# Refining a minibinder against phosphinothricin acetyltransferase

The starting design is a helical minibinder of 94 residues, modelled against phosphinothricin acetyltransferase. Every structure and every effect on binding described here comes from computation rather than experiment.

Target sequence: MSTIRFEPIEEQYLPEVLSIYNHYVEHTTVSFHTELLSLAQMRAQIINVPAHYKSYVIIEEQDAQDNSVVSNAESTPVIAGYILITPHKNKQAYDVTAEVTIYLKPGQTGKGLGGKSLTFLEQAGVASGFHVLIATVCTENANSIALFERYGYEKCAHFREVGYKFGRRLDIASYQKIIG

Starting binder: GDDDDDDDIIEIRLQVIENHIKSLKKGARKGLIRIVNLLYKLVKKFPKKVKKFYPRVEKIIEKVLEFVDEDDDEEFKEEILKKLEKIIKLMKKN

Computed backbone of the complex, before any changes:
């Protein structure tokens, strides 16, 4: 059994967060970036933001309940993904709203981490004083859509053909939850 | 089954509260109110299962009291103390 822990994203985590994100940039429509991000661009998106927009790494720790002195390196935490909580729009009237996204490290999907992350980020949003959370997803991402709907998000927008990647036009849909 | 899921939910919600109180700045009254409200809702929702987490709940309460001691607004301090009394009363009932 493994234990899941959430920590604020700090400088030490950025290289791994960047590696996870750039995998999605290169291989998927989960991210609408078409070129890999630099470390400086990731820092600006996650660290250099107003303080109430706190993003988190998802840390999976192996169950090492050991009363003996067995000296294994299994205590090293594994980053399983991260959670973005970012500004909705750059105008003060929107400061009550956050955009939210969950990125799981490749191979970490299908393990219930999405649901645990949504539970965490909703509570974190309340703690930070947000009133609305918005998740915007490519319409191809049926699994992400189903996850947000199961956790009480409701579709509030559909934008047809606003993206272009991999030689095709892409739609996005937005899902919202009023939490405050 | 459902018992294990509830423990995971309690753990997650405590982590939220612990992360936010650790970063809370002096005089951030609205943030402290939100933290205390989240703690109250947690204890109220899981009255029996939260018992094994009481040491962490008590540490959170201690940190809230530190913020109260440092604040100079007597009405704010009374509001927080009343909320903490509700939490403690629930913990004693359980």
């Amino acid at each position: 059994m493994s234990t899941i822990r959430f920590e604020p994203i700090e400088e030490q985590y950025l290289p791994e967060v960047l590696s996870i994100y750039n995998h999605y940039v290169e291989h998927t429509t989960v991210s609408f970036h078409t070129e890999l991000l630099s470390l400086a661009q990731m820092r600006a998106q996650i660290i250099n933001v107003p303080a109430h927009y706190k993003s988190y790494v998802i840390i999976e720790e192996q169950d090492a309940q050991d009363n003996s002195v067995v000296s294994n390196a299994e205590s090293t935490p594994v980053i399983a993904g991260y959670i973005l909580i970012t500004p909705h729009k750059n105008k003060q009237a929107y400061d009550v709203t956050a955009e939210v996204t969950i990125y799981l490290k490749p191979g970490q999907t299908g393990k219930g981490l999405g649901g645990k992350s949504l539970t965490f980020l909703e509570q974190a949003g309340v703690a930070s004083g947000f009133h609305v959370l918005i998740a915007t997803v490519c319409t191809e991402n049926a699994n992400s859509i189903a996850l947000f709907e199961r956790y009480g998000y409701e579709k509030c927008a559909h934008f047809r053909e606003v993206g272009y990647k991999f030689g095709r036009r892409l739609d996005i849909a937005s899902y919202q939850k009023i939490i405050g | 089954g459902d018992d294990d899921d509830d423990d995971d939910i309690i753990e997650i919600r405590l982590q939220v509260i612990e992360n936010h109180i650790k970063s809370l700045k002096k005089g951030a009254r609205k943030g402290l109110i939100r933290i205390v409200n989240l703690l109250y809702k947690l204890v109220k929702k899981f009255p029996k299962k939260v018992k094994k987490f009481y040491p962490r709940v008590e540490k959170i309460i201690e940190k809230v009291l530190e913020f109260v001691d440092e604040d100079d607004d007597e009405e704010f301090k009374e509001e927080i103390l009343k909320k903490l009394e509700k939490i403690i009363k629930l913990m004693k009932k359980n």

The binder's first helix lies along a target helix and the strands beside it. Binder D8 forms a salt bridge with target K116, while I12 and V16 flank target F120. Binder Q15 and N19 hydrogen-bond to strand backbone, and R13, H20 and S23 to target Q123, S128 and K54, respectively. From the second helix, binder R34 and L38 cover the end of the target helix around A127.

Each trial is compared with the reference, the best design so far. Mutations are always in the binder, and the residues they contact belong to the target.

## Trial 1: V16->A/G31->E

V16 rests against target F120, Q123 and A124, while G31 has no lasting contact. In this model, V16->A/G31->E appears to leave the binder better at binding the target, and the variant becomes the reference.

A16 keeps F120 and Q123, and E31 only grazes A127. Binder Q15 and N19 now reach F120, and I12 reaches F6. A smaller residue at 16 may let the helix settle closer, though either mutation could be responsible.

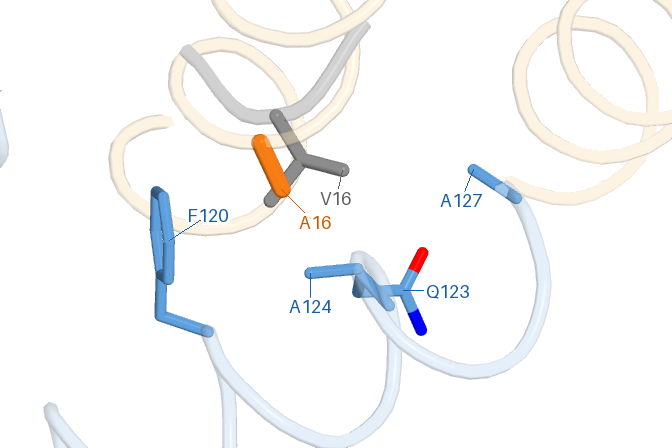
V16->A is shown near target F120, Q123, A124 and A127, with the old side chain gray, the new one orange and target residues blue. In every panel, a dashed line is a polar contact in that particular model; the text counts only contacts that most of the models share.

## Trial 2: H20->F

In the reference, H20 lies against target A127. Adding H20->F to the binder should make predicted binding weaker, so histidine stays.

F20 spreads across K54, A124, A127 and S128, but binder R13 loses its hydrogen bond to Q123. The larger, nonpolar ring may nudge the helix out of position even as it touches more of the target.

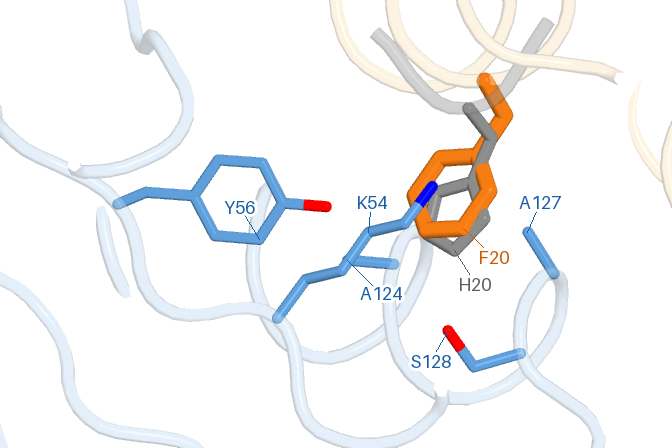
H20->F is shown with target K54, Y56, A124, A127 and S128.

## Trial 3: N19->I

N19 hydrogen-bonds to the backbone of target F6 and touches Y56 and F120. Incorporating N19->I is predicted to boost affinity, and it is carried forward.

I19 gives up the hydrogen bond and nestles against F6, P8 and F120, while binder Q15 loses touch with F120. These three rings form a nonpolar patch, which probably suits a hydrocarbon side chain better than an amide.

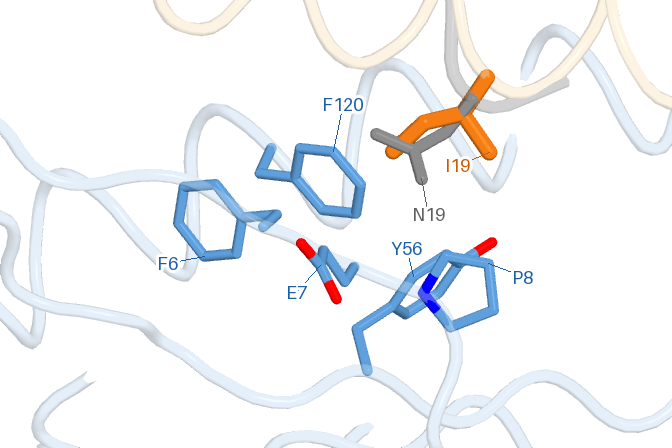
N19->I is shown with target F6, P8, Y56 and F120.

## Trial 4: E31->R/L38->I

E31 brushes target A127, and L38 sits on Q123, V126 and A127. With E31->R/L38->I, computed binding suffers badly, and the reference stands.

Both new residues keep the old partners, and binder H20 even gains a hydrogen bond to S128, so the contacts do not explain the loss. The charge reversal could be responsible, as could isoleucine's branch close to the backbone.

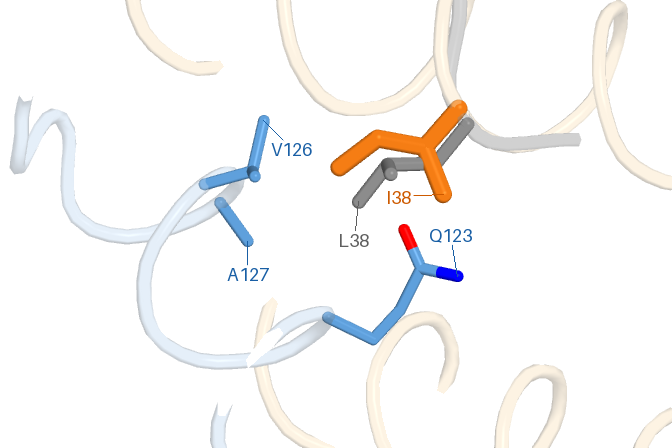
L38->I is shown with target Q123, V126 and A127.

## Trial 5: L38->Y

Here L38 changes alone, on its patch of target Q123, V126 and A127. The model flags L38->Y as probably binding more loosely than the reference, so leucine stays.

Y38 keeps Q123 and V126 but loses A127. Binder R13 shifts from Q123 to T119, while I17 picks up Q123 and H20 picks up K54. A flat, bulky ring seems to fit this patch less well than leucine.

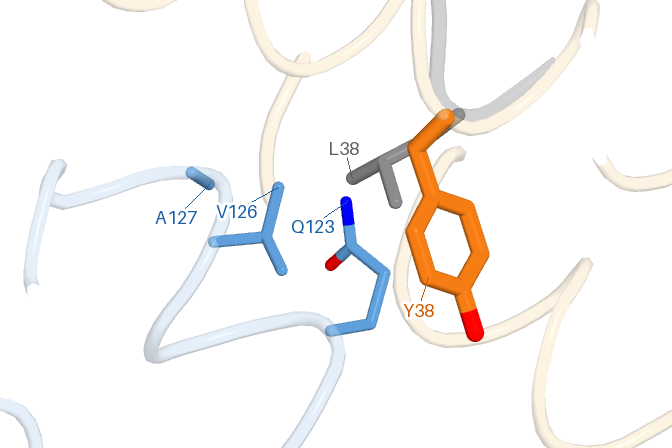
L38->Y is shown with target Q123, V126 and A127.

## Trial 6: I19->A/H20->N/R34->M

I19 covers target F6, P8 and F120, and H20 meets A124 and A127. R34 hydrogen-bonds to the backbone of V126 and A127 and lies against A127 and G129. Placed in the reference, I19->A/H20->N/R34->M shifts predicted binding unfavorably and is dropped.

A19 only skims Y56 and F120. M34 touches V126 and A127 but cannot donate arginine's side-chain hydrogen bonds. New hydrogen bonds from N20 to S128 and from binder S23 to K54 apparently fail to compensate, though the blame cannot be divided.

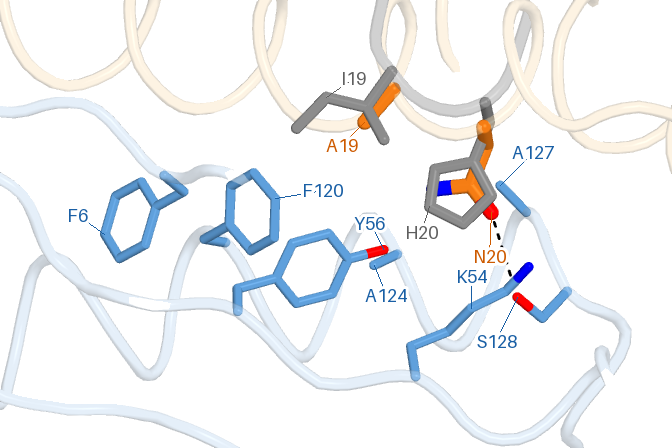
H20->N and I19->A are shown with target F6, Y56, F120, A124, A127 and S128.

## Trial 7: K59->E/E66->N/E75->K

These residues, in the third and fourth helices, have no stable target contact. In this model, K59->E/E66->N/E75->K appears to leave the binder no better or worse at binding, and the reference is kept.

The replacements also stay clear of the target, which probably explains the result. Binder H20 gains a hydrogen bond to Y56 without evident benefit.

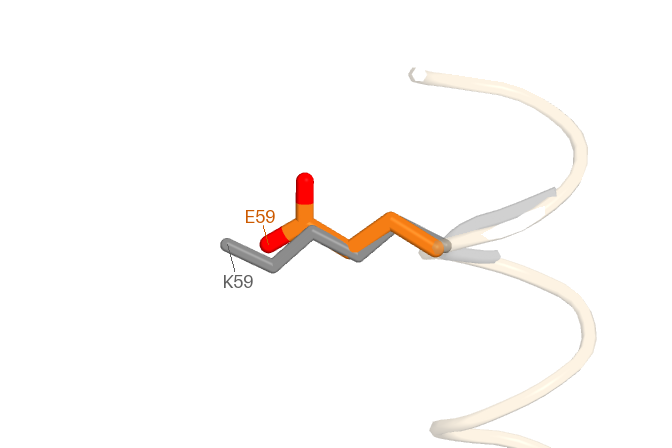
K59->E is shown, with no target residue close enough to draw.

## Trial 8: I12->K/R13->T/R34->Y

I12 sits among target F6, K116, T119 and F120, R13 leans on Q123, and R34 bonds to the backbone of V126 and A127. Adding I12->K/R13->T/R34->Y is expected to make binding much weaker, so it is rejected.

K12 keeps the same neighbors, but brings a positive charge beside K116 and two aromatic rings. T13 hydrogen-bonds to Q123, while Y34 lies on A127, S128 and G129 without the backbone bonds. Binder Q15 also loses its bond to I4. The misplaced charge and lost bonds are both plausible causes.

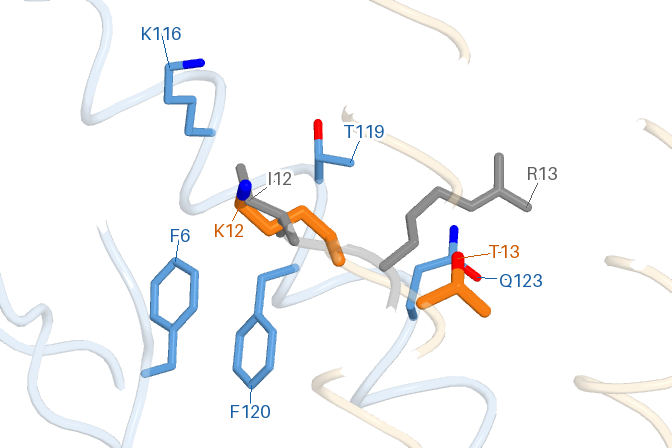
I12->K and R13->T are shown with target F6, K116, T119, F120 and Q123.

## Trial 9: I12->G/E31->K

I12 fills the space between target F6, K116, T119 and F120, whereas E31 just reaches A127. Incorporating I12->G/E31->K is predicted to reduce affinity sharply, and neither mutation is kept.

The model cannot place this variant reliably, so its contacts are unknown. Glycine removes a nonpolar side chain and tends to destabilize helices, but the charge reversal at 31 may also contribute.

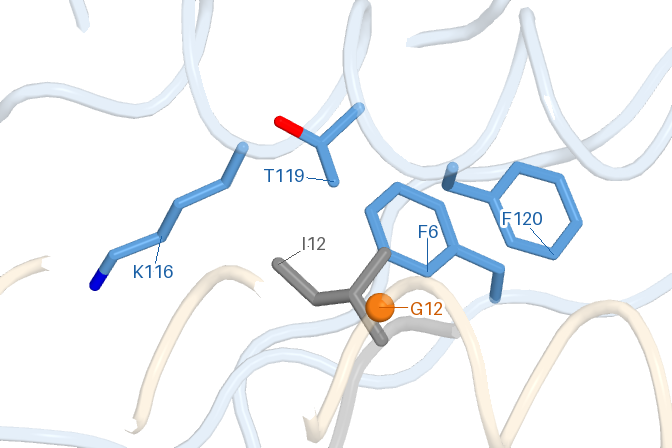
I12->G is shown with target F6, K116, T119 and F120.

## Trial 10: I12->L/A16->Q

I12 and A16 share target F120, with A16 also touching Q123. With I12->L/A16->Q, modelled binding suffers greatly, leaving the reference in place.

L12 loses F120, and binder D8 no longer nestles against K116. Q16 adds A124 and a hydrogen bond to Q123, and binder E31 gains a salt bridge with K54. Despite these additions, glutamine may be too large for this spot, or leucine the wrong shape for its own.

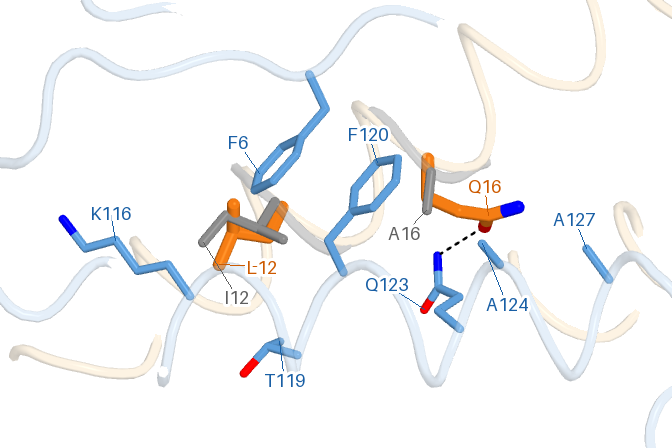
I12->L and A16->Q are shown with target F6, K116, T119, F120, Q123 and A124.

## Trial 11: I12->V

Now I12 changes alone, amid target F6, K116, T119 and F120. The model flags I12->V as probably indistinguishable from the reference in binding, and isoleucine stays.

V12 retains all these partners, and binder R13 gains T119. Valine is nonpolar and branches at its beta carbon, like isoleucine, which may be what this site needs.

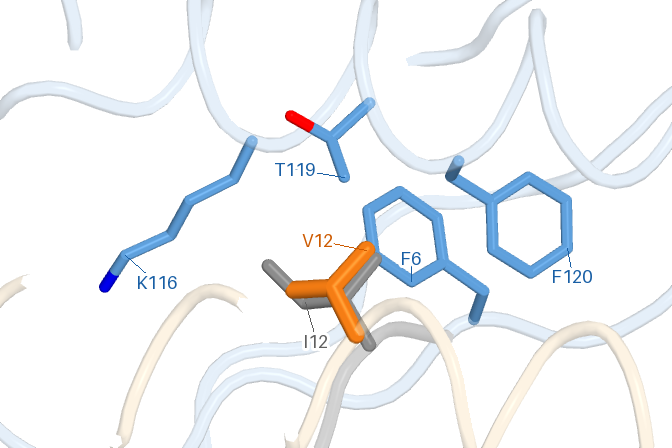
I12->V is shown with target F6, K116, T119 and F120.

## Trial 12: V50->A

V50, in the third helix, has no regular contact with the target. Placed in the reference, V50->A leaves predicted binding about where it was and is not adopted.

A50 makes no lasting contact either, so trimming this side chain probably leaves the binding surface undisturbed.

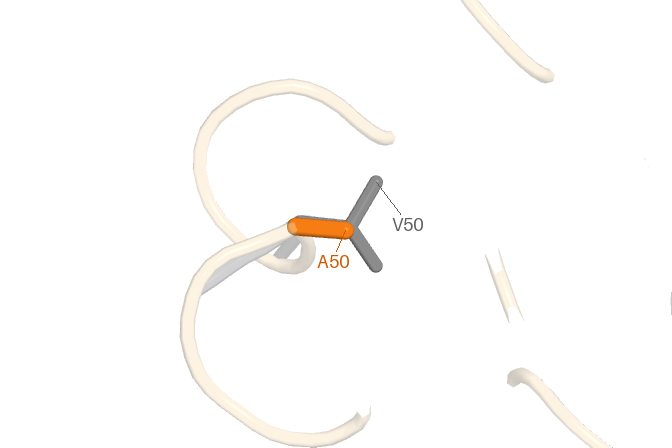
V50->A is shown, with no target residue near enough to appear.

## Trial 13: E31->Y/L38->K

E31 skims target A127, while L38 covers Q123, V126 and A127. In this model, E31->Y/L38->K appears to leave the binder far worse at binding, and it is discarded.

No dependable bound arrangement emerges. Lysine would put a charge on a largely nonpolar patch, but the loss of glutamate at 31 could matter too.

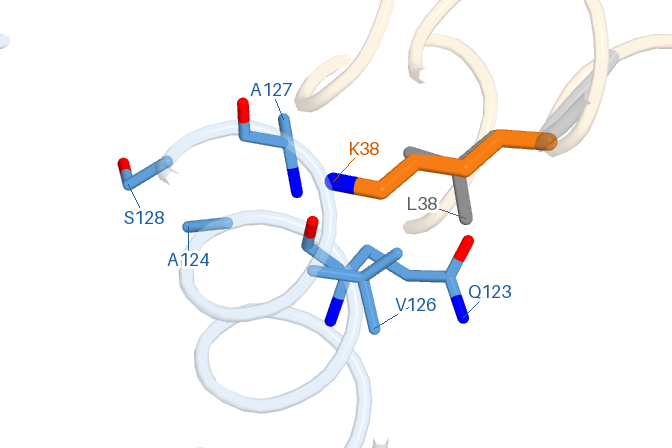
L38->K is shown with target Q123, V126 and A127, the variant laid onto the earlier design's pose.

## Trial 14: I9->E/H20->S/E58->D

I9 grazes target T119, H20 rests on A124 and A127, and E58 has no lasting contact. Adding I9->E/H20->S/E58->D should make predicted binding tighter, and this variant becomes the reference.

E9 still grazes T119, S20 only brushes A127, and D58 stays away, so no new contact explains the gain. Serine might relieve crowding, consistent with the result for phenylalanine, or E9 might complement the positive charge of target K116. Neither idea is tested separately.

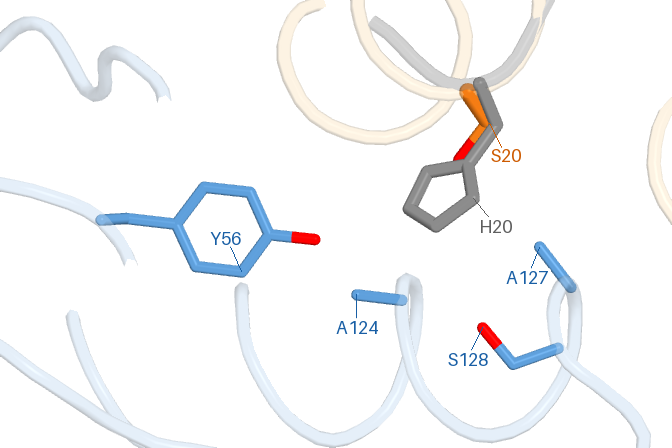
H20->S is shown with target Y56, A124, A127 and S128.

## Trial 15: K41->E/V50->A

Neither K41, in the second helix, nor V50 consistently touches the target. Incorporating K41->E/V50->A is not expected to alter affinity appreciably, so the reference holds.

Both replacements remain out of contact, which is probably why even a charge reversal makes little difference.

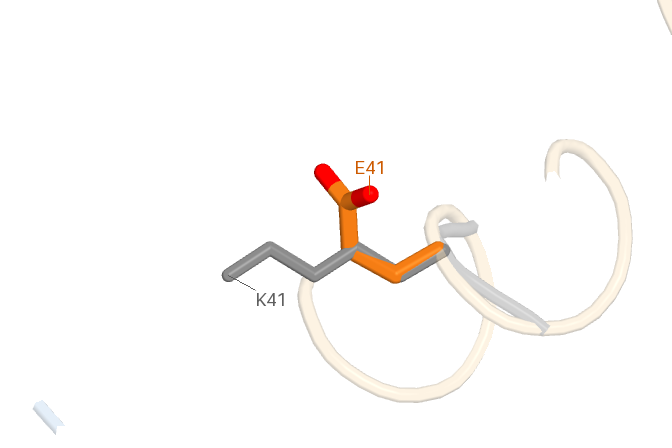
K41->E is shown, with no target residue within drawing range.

## Trial 16: D8->E/E75->K

D8 lies against target K116 and forms a salt bridge with it, while E75 is off the interface. With D8->E/E75->K, computed binding is essentially unaffected, and the pair is left out.

E8 still touches K116 but lacks the salt bridge, and K75 makes no steady contact. A negative charge nearby may suffice without exact pairing.

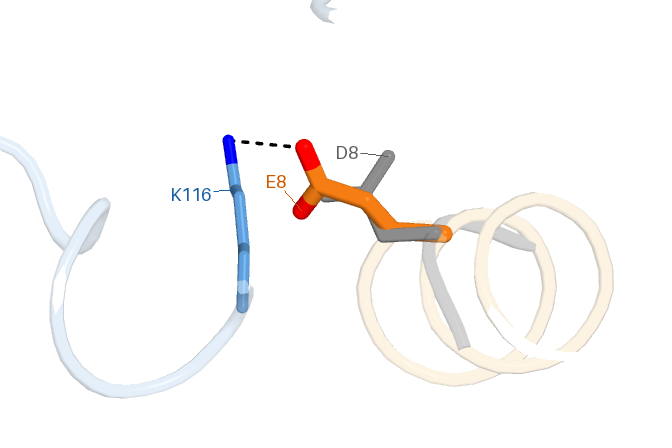
D8->E is shown with target K116.

## Trial 17: D8->E/I12->V

D8 pairs with target K116, which I12 also touches along with F6, T119 and F120. The model flags D8->E/I12->V as probably binding much like the reference, which is retained.

E8 forms the salt bridge this time, and V12 keeps isoleucine's partners. Both mutations preserve the original chemistry, the likely reason they are tolerated.

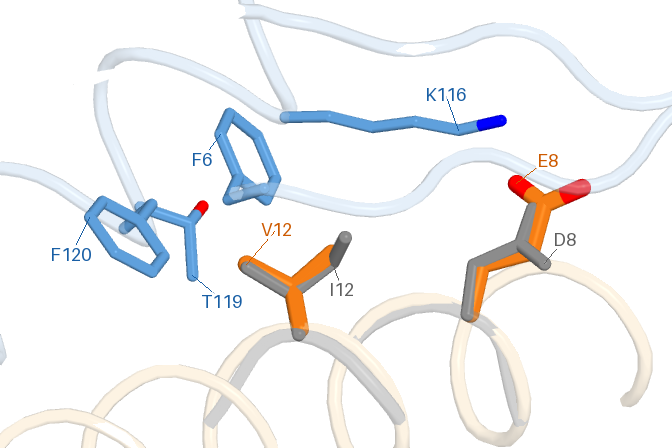
I12->V and D8->E are shown with target F6, K116, T119 and F120.

## The final design and what the target wants

The best design comes from trial 14 and carries I9->E/V16->A/N19->I/H20->S/G31->E/E58->D. It has a confidently modelled interface and is predicted to bind far better than the starting design.

Final binder: GDDDDDDDEIEIRLQAIEISIKSLKKGARKELIRIVNLLYKLVKKFPKKVKKFYPRVDKIIEKVLEFVDEDDDEEFKEEILKKLEKIIKLMKKN

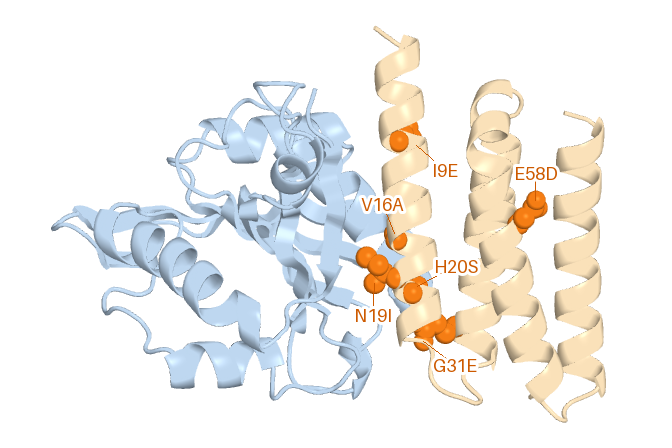
The final complex shows the target in pale blue and the binder in pale orange, with side chains that differ from the start as orange spheres.

The predictions favor nonpolar side chains around target F6 and F120: isoleucine or valine at binder position 12, a small alanine at 16, and isoleucine at 19, the only gain traced to a single mutation. At 38 they favor leucine, against target Q123, V126 and A127.

Around this core, the favored design keeps an acidic residue at 8 near target K116, R13 against Q123, Q15 bonded to the backbone of I4 and F6, and R34 bonded to that of V126 and A127. Serine at 20 and glutamate at 9 and 31 belong to improved designs, but their separate contributions are unknown.

The predictions argue most directly against phenylalanine at 20 and tyrosine at 38. Lysine, glycine or leucine at 12, glutamine at 16, alanine at 19, isoleucine or lysine at 38, and replacements of E31 or R34 also call for caution, although they fare poorly only in combinations tried here. Changes confined to positions off the interface do little. Overall, the model appears to reward side chains that fit the surface more than those that simply touch more of it.